Researcher: What is the target, and where is its site?

Modeller: It is a DUF952-domain protein from Dothideomycetes fungi, and the modelled site spans helices, strands and loops. All structures and changes in binding here are computed, not measured.

Researcher: The target sequence is: MPPTPPPTHLYKILPTAPPSPLPPTLPLSDLDKSDGFIHLSTASQVPGTAARFFADSAELWLLKIRLDAVHGGVDGGEVKWEAVEIEGEVVEFPHLFGGEGLGVGNVEEVVRVERGMGWGGLRVE

The starting binder, a nanobody, is: QVQLQESGGGLVQPGGSLRLSCAASGFTLSDYQASWVRQAPGEGREWVSYISPKFGMKYYADSVKGRFTIARDNVKNTLYLLMDSLKSDDTAVYYCARLDGGPVRSVVNSENAVWGQGTQVTVSS

This is the structural model for those sequences.
């Protein structure tokens, strides 16, 4: 179920710098390709996701994306809020299905972040 | 050499429970997306559940949410489907599948999946 109210922005976490300038469509990660959707995070979910899935990365790149640029747009993309069970915890994650993926047309900002003392302390606005 | 073999099907009354097993050989199950798919008589294949590689994120079709549980035992290299509160609509041949590429939920049509032989589940009053 989507959060109420829905966030205005979602984030894609990349372990390597995206191409600059951004292409029309960024390549899918192996996980996104295998799952059949693009894994996204809310601002509040980014630190935990980084700590769990990107613990070995000293730096990450966040793609800041407006929800309304990827959900219900002309390219047919849809964000679904799916309950995911991982390590005994159930978390609602936003997953982007269909459409043309992420790229120059829907990524508002690319933000480089550093792990520092640990990803759990990261603040995302 | 890559093989999946389902077992645990049978005849059960509505409201009953079953545990299906899928023994994997020739590969490490936790390295791949592993899915349960079912096919009712006269119907197309329906995706039921999957578990992601390594981190074990679990997903369920709406029709089985809250009644079915997917699990993976990495020591036994075995995938399970624990089915509770069974209904007549759950009558089907159940297959496990390893997806070698492409979206997991499209596995029902995928040429890039390894399939087991299936196990019959019959829910009959």
């Amino acid at each position: 179920m989507p959060p109420t109210p829905p966030p205005t922005h979602l984030y894609k976490i990349l372990p390597t710098a995206p191409p600059s300038p951004l292409p029309p469509t960024l390549p899918l990660s192996d996980l996104d390709k295998s799952d059949g959707f693009i894994h996204l995070s809310t601002a509040s979910q980014v630190p935990g996701t980084a700590a769990r899935f990107f613990a070995d990365s000293a730096e990450l790149w966040l793609l800041k994306i407006r929800l309304d640029a990827v959900h219900g747009g002309v390219d047919g993309g849809e964000v679904k809020w799916e309950a995911v069970e991982i390590e005994g915890e159930v978390v609602e994650f936003p997953h982007l299905f269909g459409g043309e993926g992420l790229g120059v047309g829907n990524v508002e900002e690319v933000v480089r972040v550093e792990r520092g003392m640990g990803w759990g302390g990261l603040r995302v606005e | 050499q890559v093989q999946l073999q389902e077992s645990g099907g049978g005849l059960v009354q509505p409201g009953g429970s079953l545990r299906l097993s899928c023994a994997a050989s020739g590969f490490t199950l936790s390295d791949y997306q592993a899915s349960w798919v079912r096919q009712a008589p006269g119907e197309g294949r329906e995706w039921v559940s999957y578990i992601s590689p390594k981190f074990g994120m679990k997903y369920y079709a709406d029709s089985v949410k809250g009644r079915f549980t997917i699990a993976r035992d990495n020591v036994k290299n075995t995938l399970y489907l624990l089915m509770d509160s069974l209904k007549s609509d759950d009558t089907a041949v159940y297959y496990c599948a390893r997806l070698d590429g492409g979206p997991v939920r499209s596995v029902v049509n995928s040429e890039n999946a390894v399939w087991g032989q299936g196990t019959q589940v019959t829910v009959s009053s």

Numbering runs sequentially along each chain, not by an antibody scheme. Is the CDR1 mutant Gln33 to Asn predicted to be a weaker or stronger partner?

Modeller: The start has no reliable pose, so Gln33's contacts are unknown. The mutant is predicted to be stronger and is kept. Asn33 hydrogen-bonds to target Ser34, which the shorter amide may be well placed to meet.

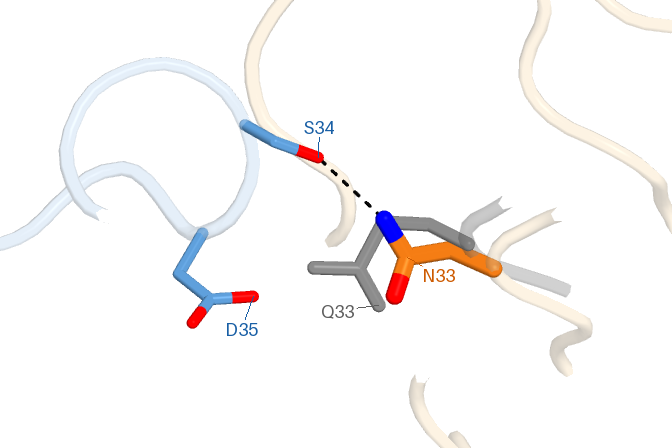
Gln33 to Asn, with the old side chain gray, the new one orange, and target Ser34 and Asp35 blue. The close-ups each come from a single predicted structure, whose polar contacts are dashed; the text counts only contacts that most of the models share.

Researcher: Ala34 in the binder's CDR1 has no stable target contact. Is Ala34 to Ile predicted to bind more strongly?

Modeller: Yes, and it carries forward. Ile34 has no stable contact either, so contacts don't explain the gain.

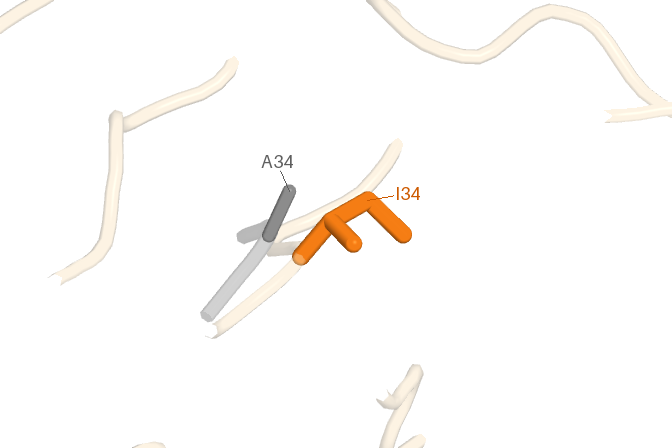
Ala34 to Ile, with no target residue near enough to draw.

Researcher: Phe55 in CDR2 rests against target Phe53. Where does Phe55 to Gly stand relative to the best design so far?

Modeller: Behind it in the predictions, so Phe55 stays. Glycine loses the aromatic contact, which may matter in this background.

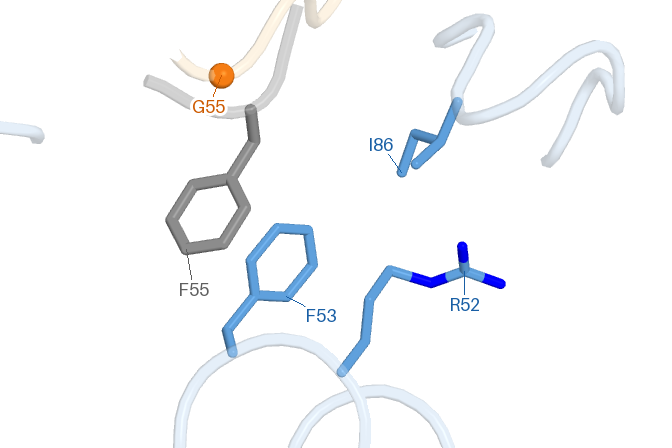
Phe55 to Gly, near target Arg52, Phe53 and Ile86.

Researcher: Ser52 in CDR2 makes no lasting contact. With Ser52 to Lys, which way would predicted binding move?

Modeller: Upward, and the replacement is kept. Lys52 lies against target Leu31 and Asp35, hydrogen-bonds to target Ser34 and forms a salt bridge with that aspartate. Its length and positive charge probably engage an acid that serine cannot reach.

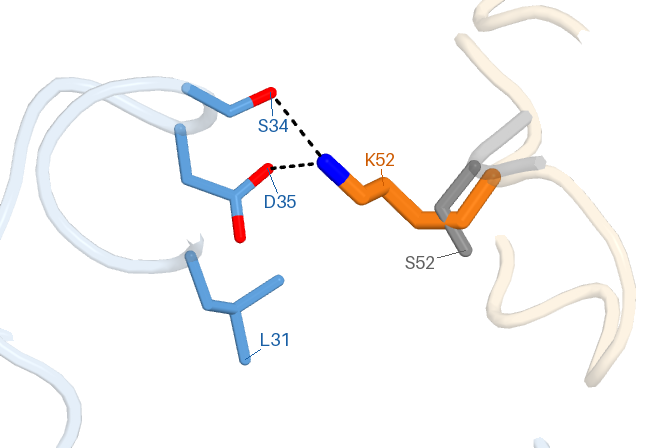
Ser52 to Lys, with target Leu31, Ser34 and Asp35.

Researcher: With Lys52 present, Phe55 still touches target Phe53. Phe55 to Gly would now impair predicted recognition. True?

Modeller: Not true; predicted recognition stays about steady, and the best design so far retains Phe55. Gly55 again has no stable contact, but Lys52's anchoring may make the ring dispensable.

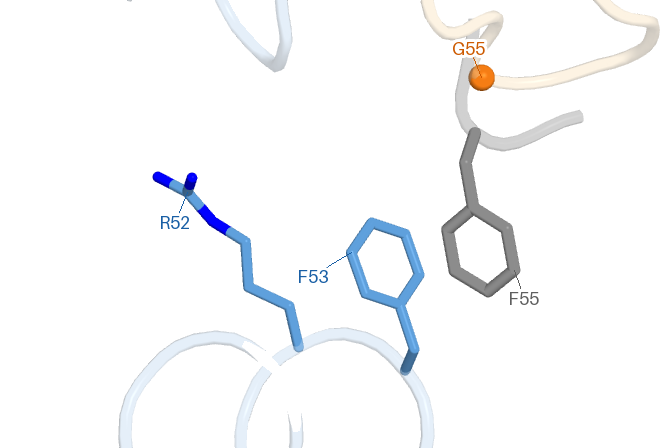
Phe55 to Gly, beside target Arg52 and Phe53.

Researcher: Arg105 in CDR3 forms a salt bridge with target Glu82. Is Arg105 to Ala expected to make a weaker or stronger partner?

Modeller: Far weaker, by prediction, so it is dropped. No reliable pose emerges, suggesting that the long, charged side chain helps position the binder.

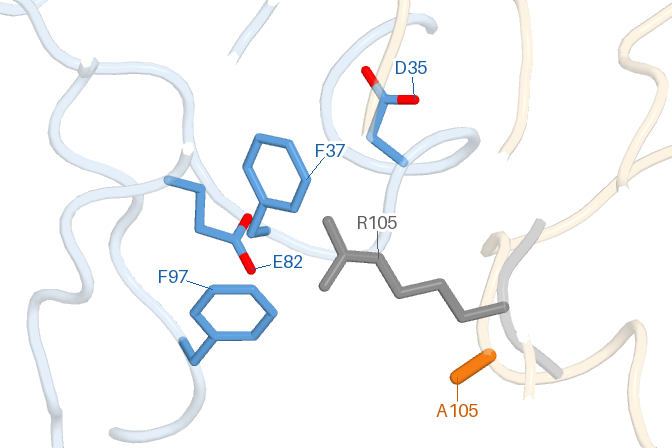
Arg105 to Ala, overlaid on the earlier pose, with target Asp35, Phe37, Glu82 and Phe97.

Researcher: Tyr59 in CDR2 nestles against target Phe37, Val84 and His95. Is Tyr59 to Glu predicted to bind more strongly?

Modeller: No, predicted binding is far weaker, and Tyr59 stays. The mutant's placement is uncertain. A carboxylate is probably a poor substitute for a ring on this largely nonpolar patch.

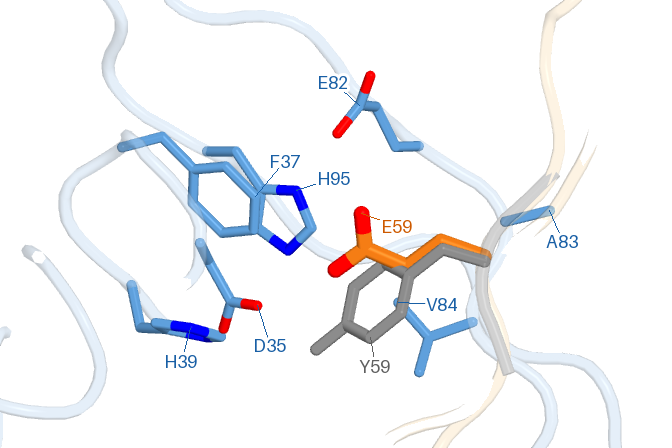
Tyr59 to Glu, overlaid on the earlier pose, with target residues including Phe37, Val84 and His95.

Researcher: Pro103 in CDR3 sits against target Gly36. Where does Pro103 to Leu stand?

Modeller: Far behind the best design so far in predicted binding, so it is set aside. Leu103 touches target Asp35 and Gly36, and binder Val104 gains contact with target Ser34. However, hydrogen bonds disappear from binder Lys52 to target Ser34 and from binder Tyr60 to target Glu85. Proline's rigidity may hold CDR3 in a shape that suits the wider interface.

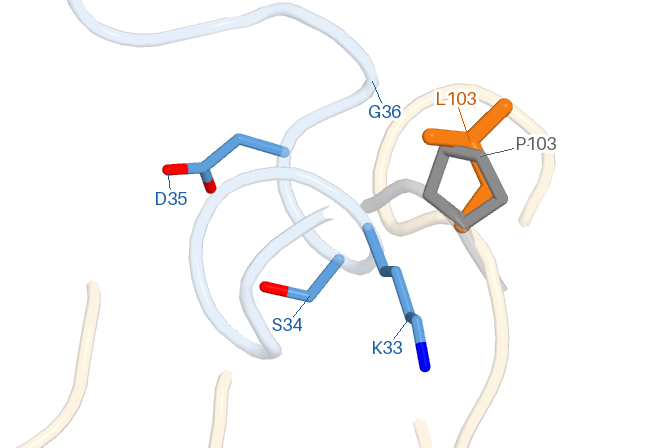
Pro103 to Leu, with target Lys33 through Gly36.

Researcher: Binder Asn33 hydrogen-bonds to target Ser34. Which way would Asn33 to Pro move predicted binding?

Modeller: Sharply downward, so Asn33 remains. Pro33 has no stable contact, and binder Lys52 also loses its bond to target Ser34. Proline cannot donate a hydrogen bond and may distort the backbone.

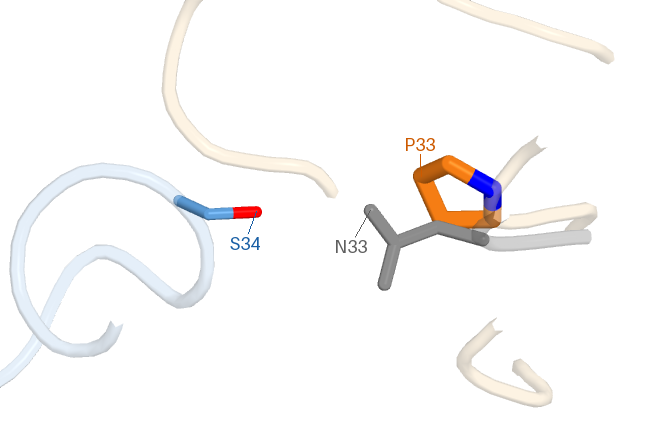
Asn33 to Pro, near target Ser34.

Researcher: Binder Lys52 engages target Leu31, Ser34 and Asp35; Met57 in CDR2 touches target Phe53, Val84 and Ile86; binder Pro103 meets target Gly36. Combining Lys52 to Arg, Met57 to Phe and Pro103 to Asn would impair predicted recognition. True?

Modeller: True, the predicted loss is large, and none is kept. There is no dependable pose, and this mutant alone cannot show which replacement is responsible.

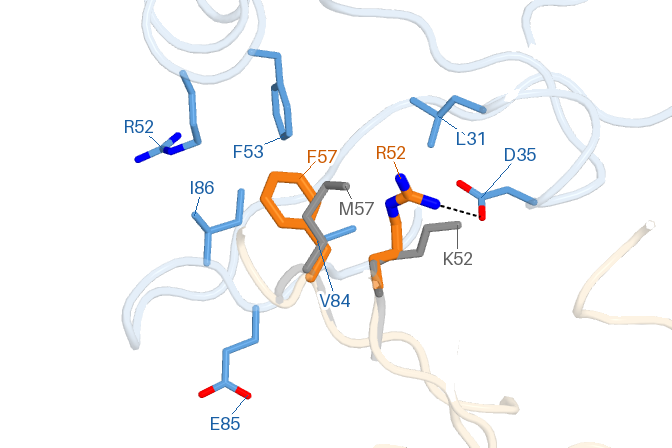
Met57 to Phe and Lys52 to Arg, with target residues including Leu31, Asp35, Phe53 and Ile86.

Researcher: Does Pro103 to Asn alone, at that contact with target Gly36, make a weaker or stronger predicted partner?

Modeller: It is predicted to be far weaker and is dropped. Asn103 only grazes target Lys33 through Gly36. Binder Arg105 gains contact with target Phe37, but binder Tyr60 loses its hydrogen bond to target Glu85. Losing proline could suffice to explain the combined mutant's result, though that doesn't clear the other replacements.

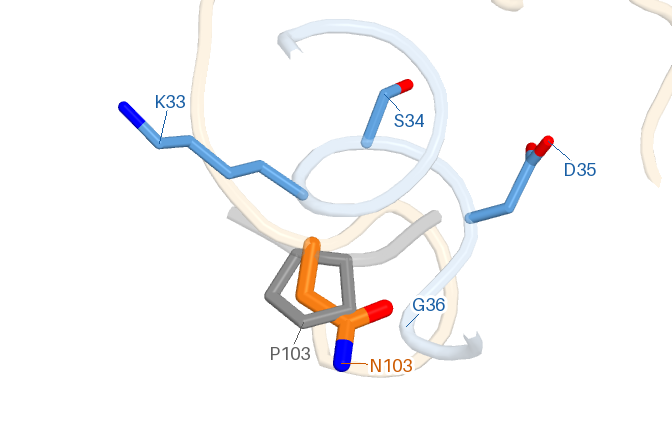
Pro103 to Asn, with target Lys33 through Gly36.

Researcher: Binder Arg105 pairs with target Glu82. Is Arg105 to Glu predicted to bind more strongly?

Modeller: No, it is expected to bind far more weakly, so Arg105 stays. The mutant cannot be placed reliably. Repulsion between acids may contribute, but alanine's result suggests that losing arginine is enough.

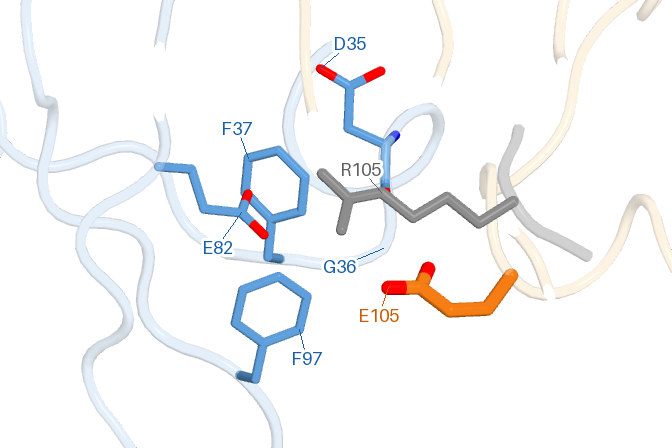
Arg105 to Glu, overlaid on the earlier pose, with target residues including Asp35, Phe37 and Glu82.

Researcher: Where does Pro103 to His stand, replacing the proline that touches target Gly36?

Modeller: Far behind in the predictions, so Pro103 remains. His103 still touches target Gly36, but binder Lys52 loses its hydrogen bond to target Ser34. With leucine, asparagine and histidine all faring badly, proline's compact, constrained shape seems to be what matters.

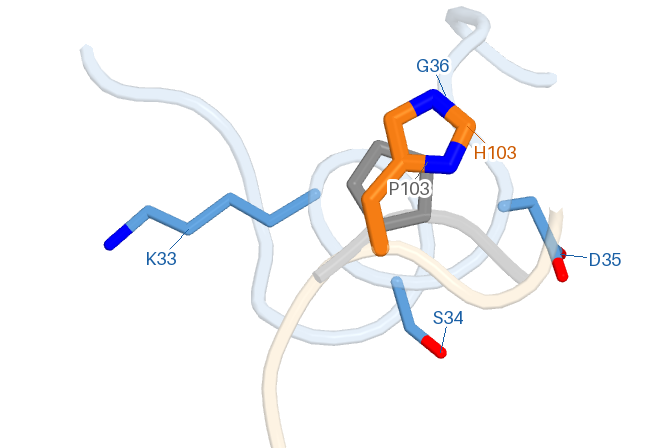
Pro103 to His, with target Lys33 through Gly36.

Researcher: Suppose the best design so far acquires Asn33 to Ile, where it hydrogen-bonds to target Ser34. Which way does predicted binding move?

Modeller: Steeply downward, and the replacement is dropped. Ile33 only brushes target Ser34, and the pose shifts. Binder Tyr50 loses its hydrogen bond to target Asp35, while binder Lys52 loses its packing there and its bond to target Ser34. As with proline, removing the amide seems to unsettle a polar network.

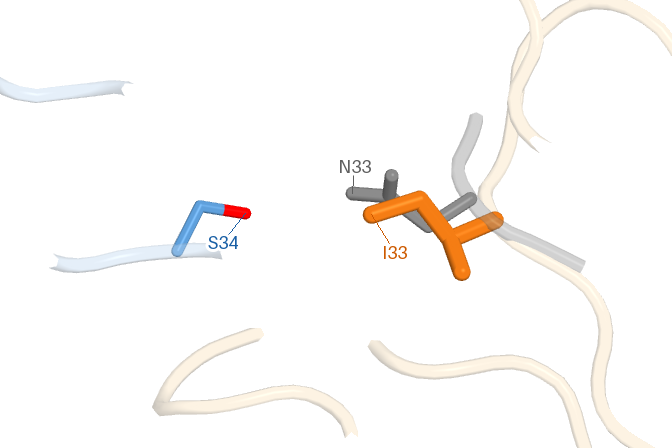
Asn33 to Ile, near target Ser34.

Researcher: Lys58 in CDR2 meets target Glu85 through packing, a backbone-to-backbone hydrogen bond and a salt bridge. Lys58 to His would impair predicted recognition. True?

Modeller: True, predicted recognition falls greatly, so Lys58 stays. His58 still touches and hydrogen-bonds to target Glu85, but the salt bridge is gone, probably because histidine is shorter and mostly uncharged.

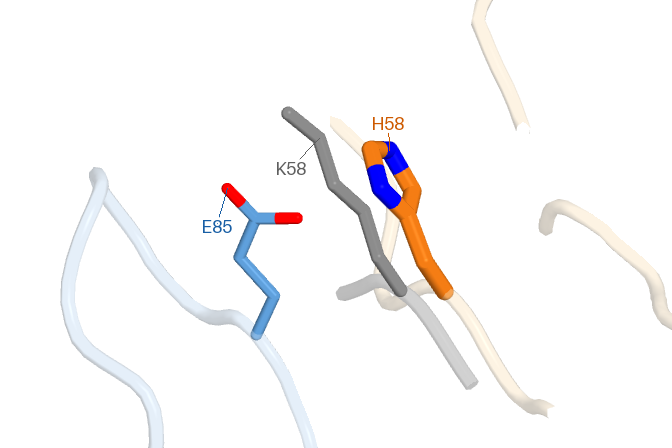
Lys58 to His, beside target Glu85.

Researcher: Binder Tyr59 lies on target Phe37, Val84 and His95. Is Tyr59 to Thr a weaker or stronger predicted partner?

Modeller: Much weaker, as modelled, and it is not kept. No trustworthy pose results. Since neutral threonine suffers as glutamate does, the missing ring is the likely common cause.

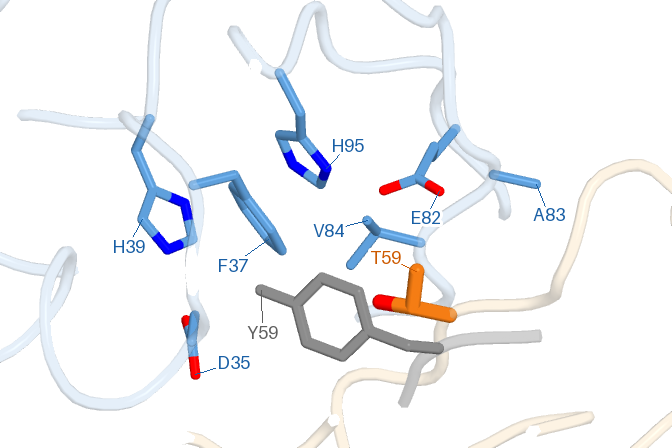
Tyr59 to Thr, overlaid on the earlier pose, with target residues including Phe37, Val84 and His95.

Researcher: Binder Phe55 touches target Phe53, binder Met57 touches target Phe53, Val84 and Ile86, and Val107 in CDR3 has no stable contact. Is the mutant combining Phe55 to Gly, Met57 to Ile and Val107 to Ile predicted to bind more strongly?

Modeller: Yes, and all three carry forward. Ile57 rests on target Phe53 and Ile86, while binder Gly55 and Ile107 make no lasting contact. Binder Tyr59 gains contact with target His39, and target Ala83 gains a backbone hydrogen bond with binder Tyr60 and packing with binder Lys65. Binder Lys52 loses its bond to target Ser34 and its packing against target Asp35, but keeps the salt bridge. The binder may sit more snugly along the target's strands, though no single replacement can be credited.

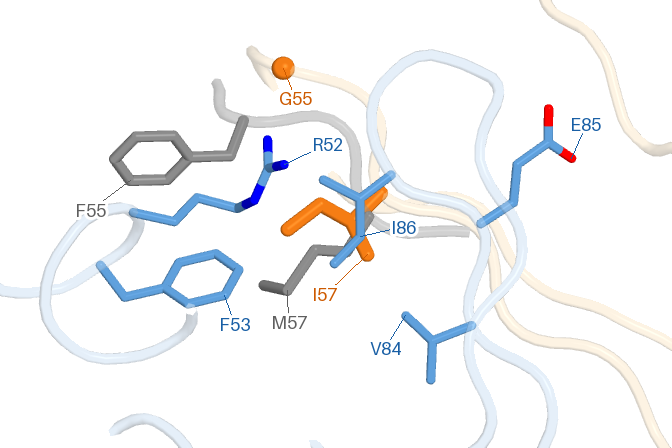
Met57 to Ile and Phe55 to Gly, with target residues including Phe53, Val84 and Ile86.

Researcher: Which design ranks best overall?

Modeller: That mutant, which ranks far above the start and has a confidently predicted interface. It carries Gln33 to Asn, Ala34 to Ile, Ser52 to Lys, Phe55 to Gly, Met57 to Ile and Val107 to Ile.

Its sequence is: QVQLQESGGGLVQPGGSLRLSCAASGFTLSDYNISWVRQAPGEGREWVSYIKPKGGIKYYADSVKGRFTIARDNVKNTLYLLMDSLKSDDTAVYYCARLDGGPVRSIVNSENAVWGQGTQVTVSS

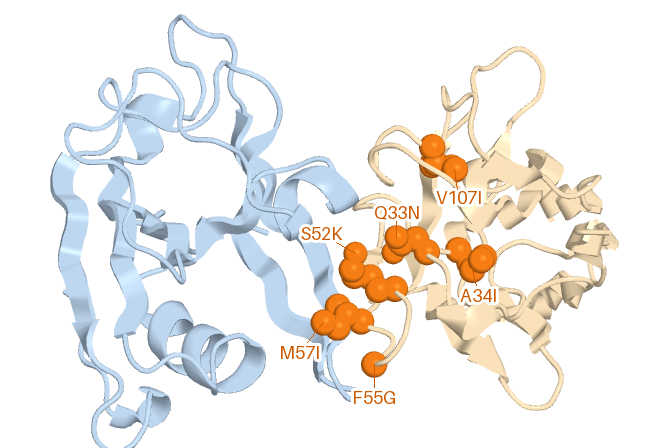
The final complex, with the target pale blue, the binder pale orange and side chains that differ from the start as orange spheres.

Researcher: What does this target want from a binder?

Modeller: The predictions favor positive side chains facing its acids: binder Lys52, Lys58, Lys65 and Arg105 pair with target Asp35, Glu85, Glu92 and Glu82, respectively. They also favor an aromatic ring at binder position 59, a small amide at 33 and proline at 103. Nonpolar Ile57 covers target Phe53 and Ile86, and binder Ile34 helps without a stable contact.

Binder Tyr50 hydrogen-bonds to target Asp35, and backbone hydrogen bonds join binder Lys58, Tyr60, Val104 and Arg105 to the target, although no mutant tests positions 50, 60, 65 or 104.

The predictions argue against removing the positive charge at binder positions 58 or 105, the ring at 59, the amide at 33 or the proline at 103, even when a replacement adds contacts nearby.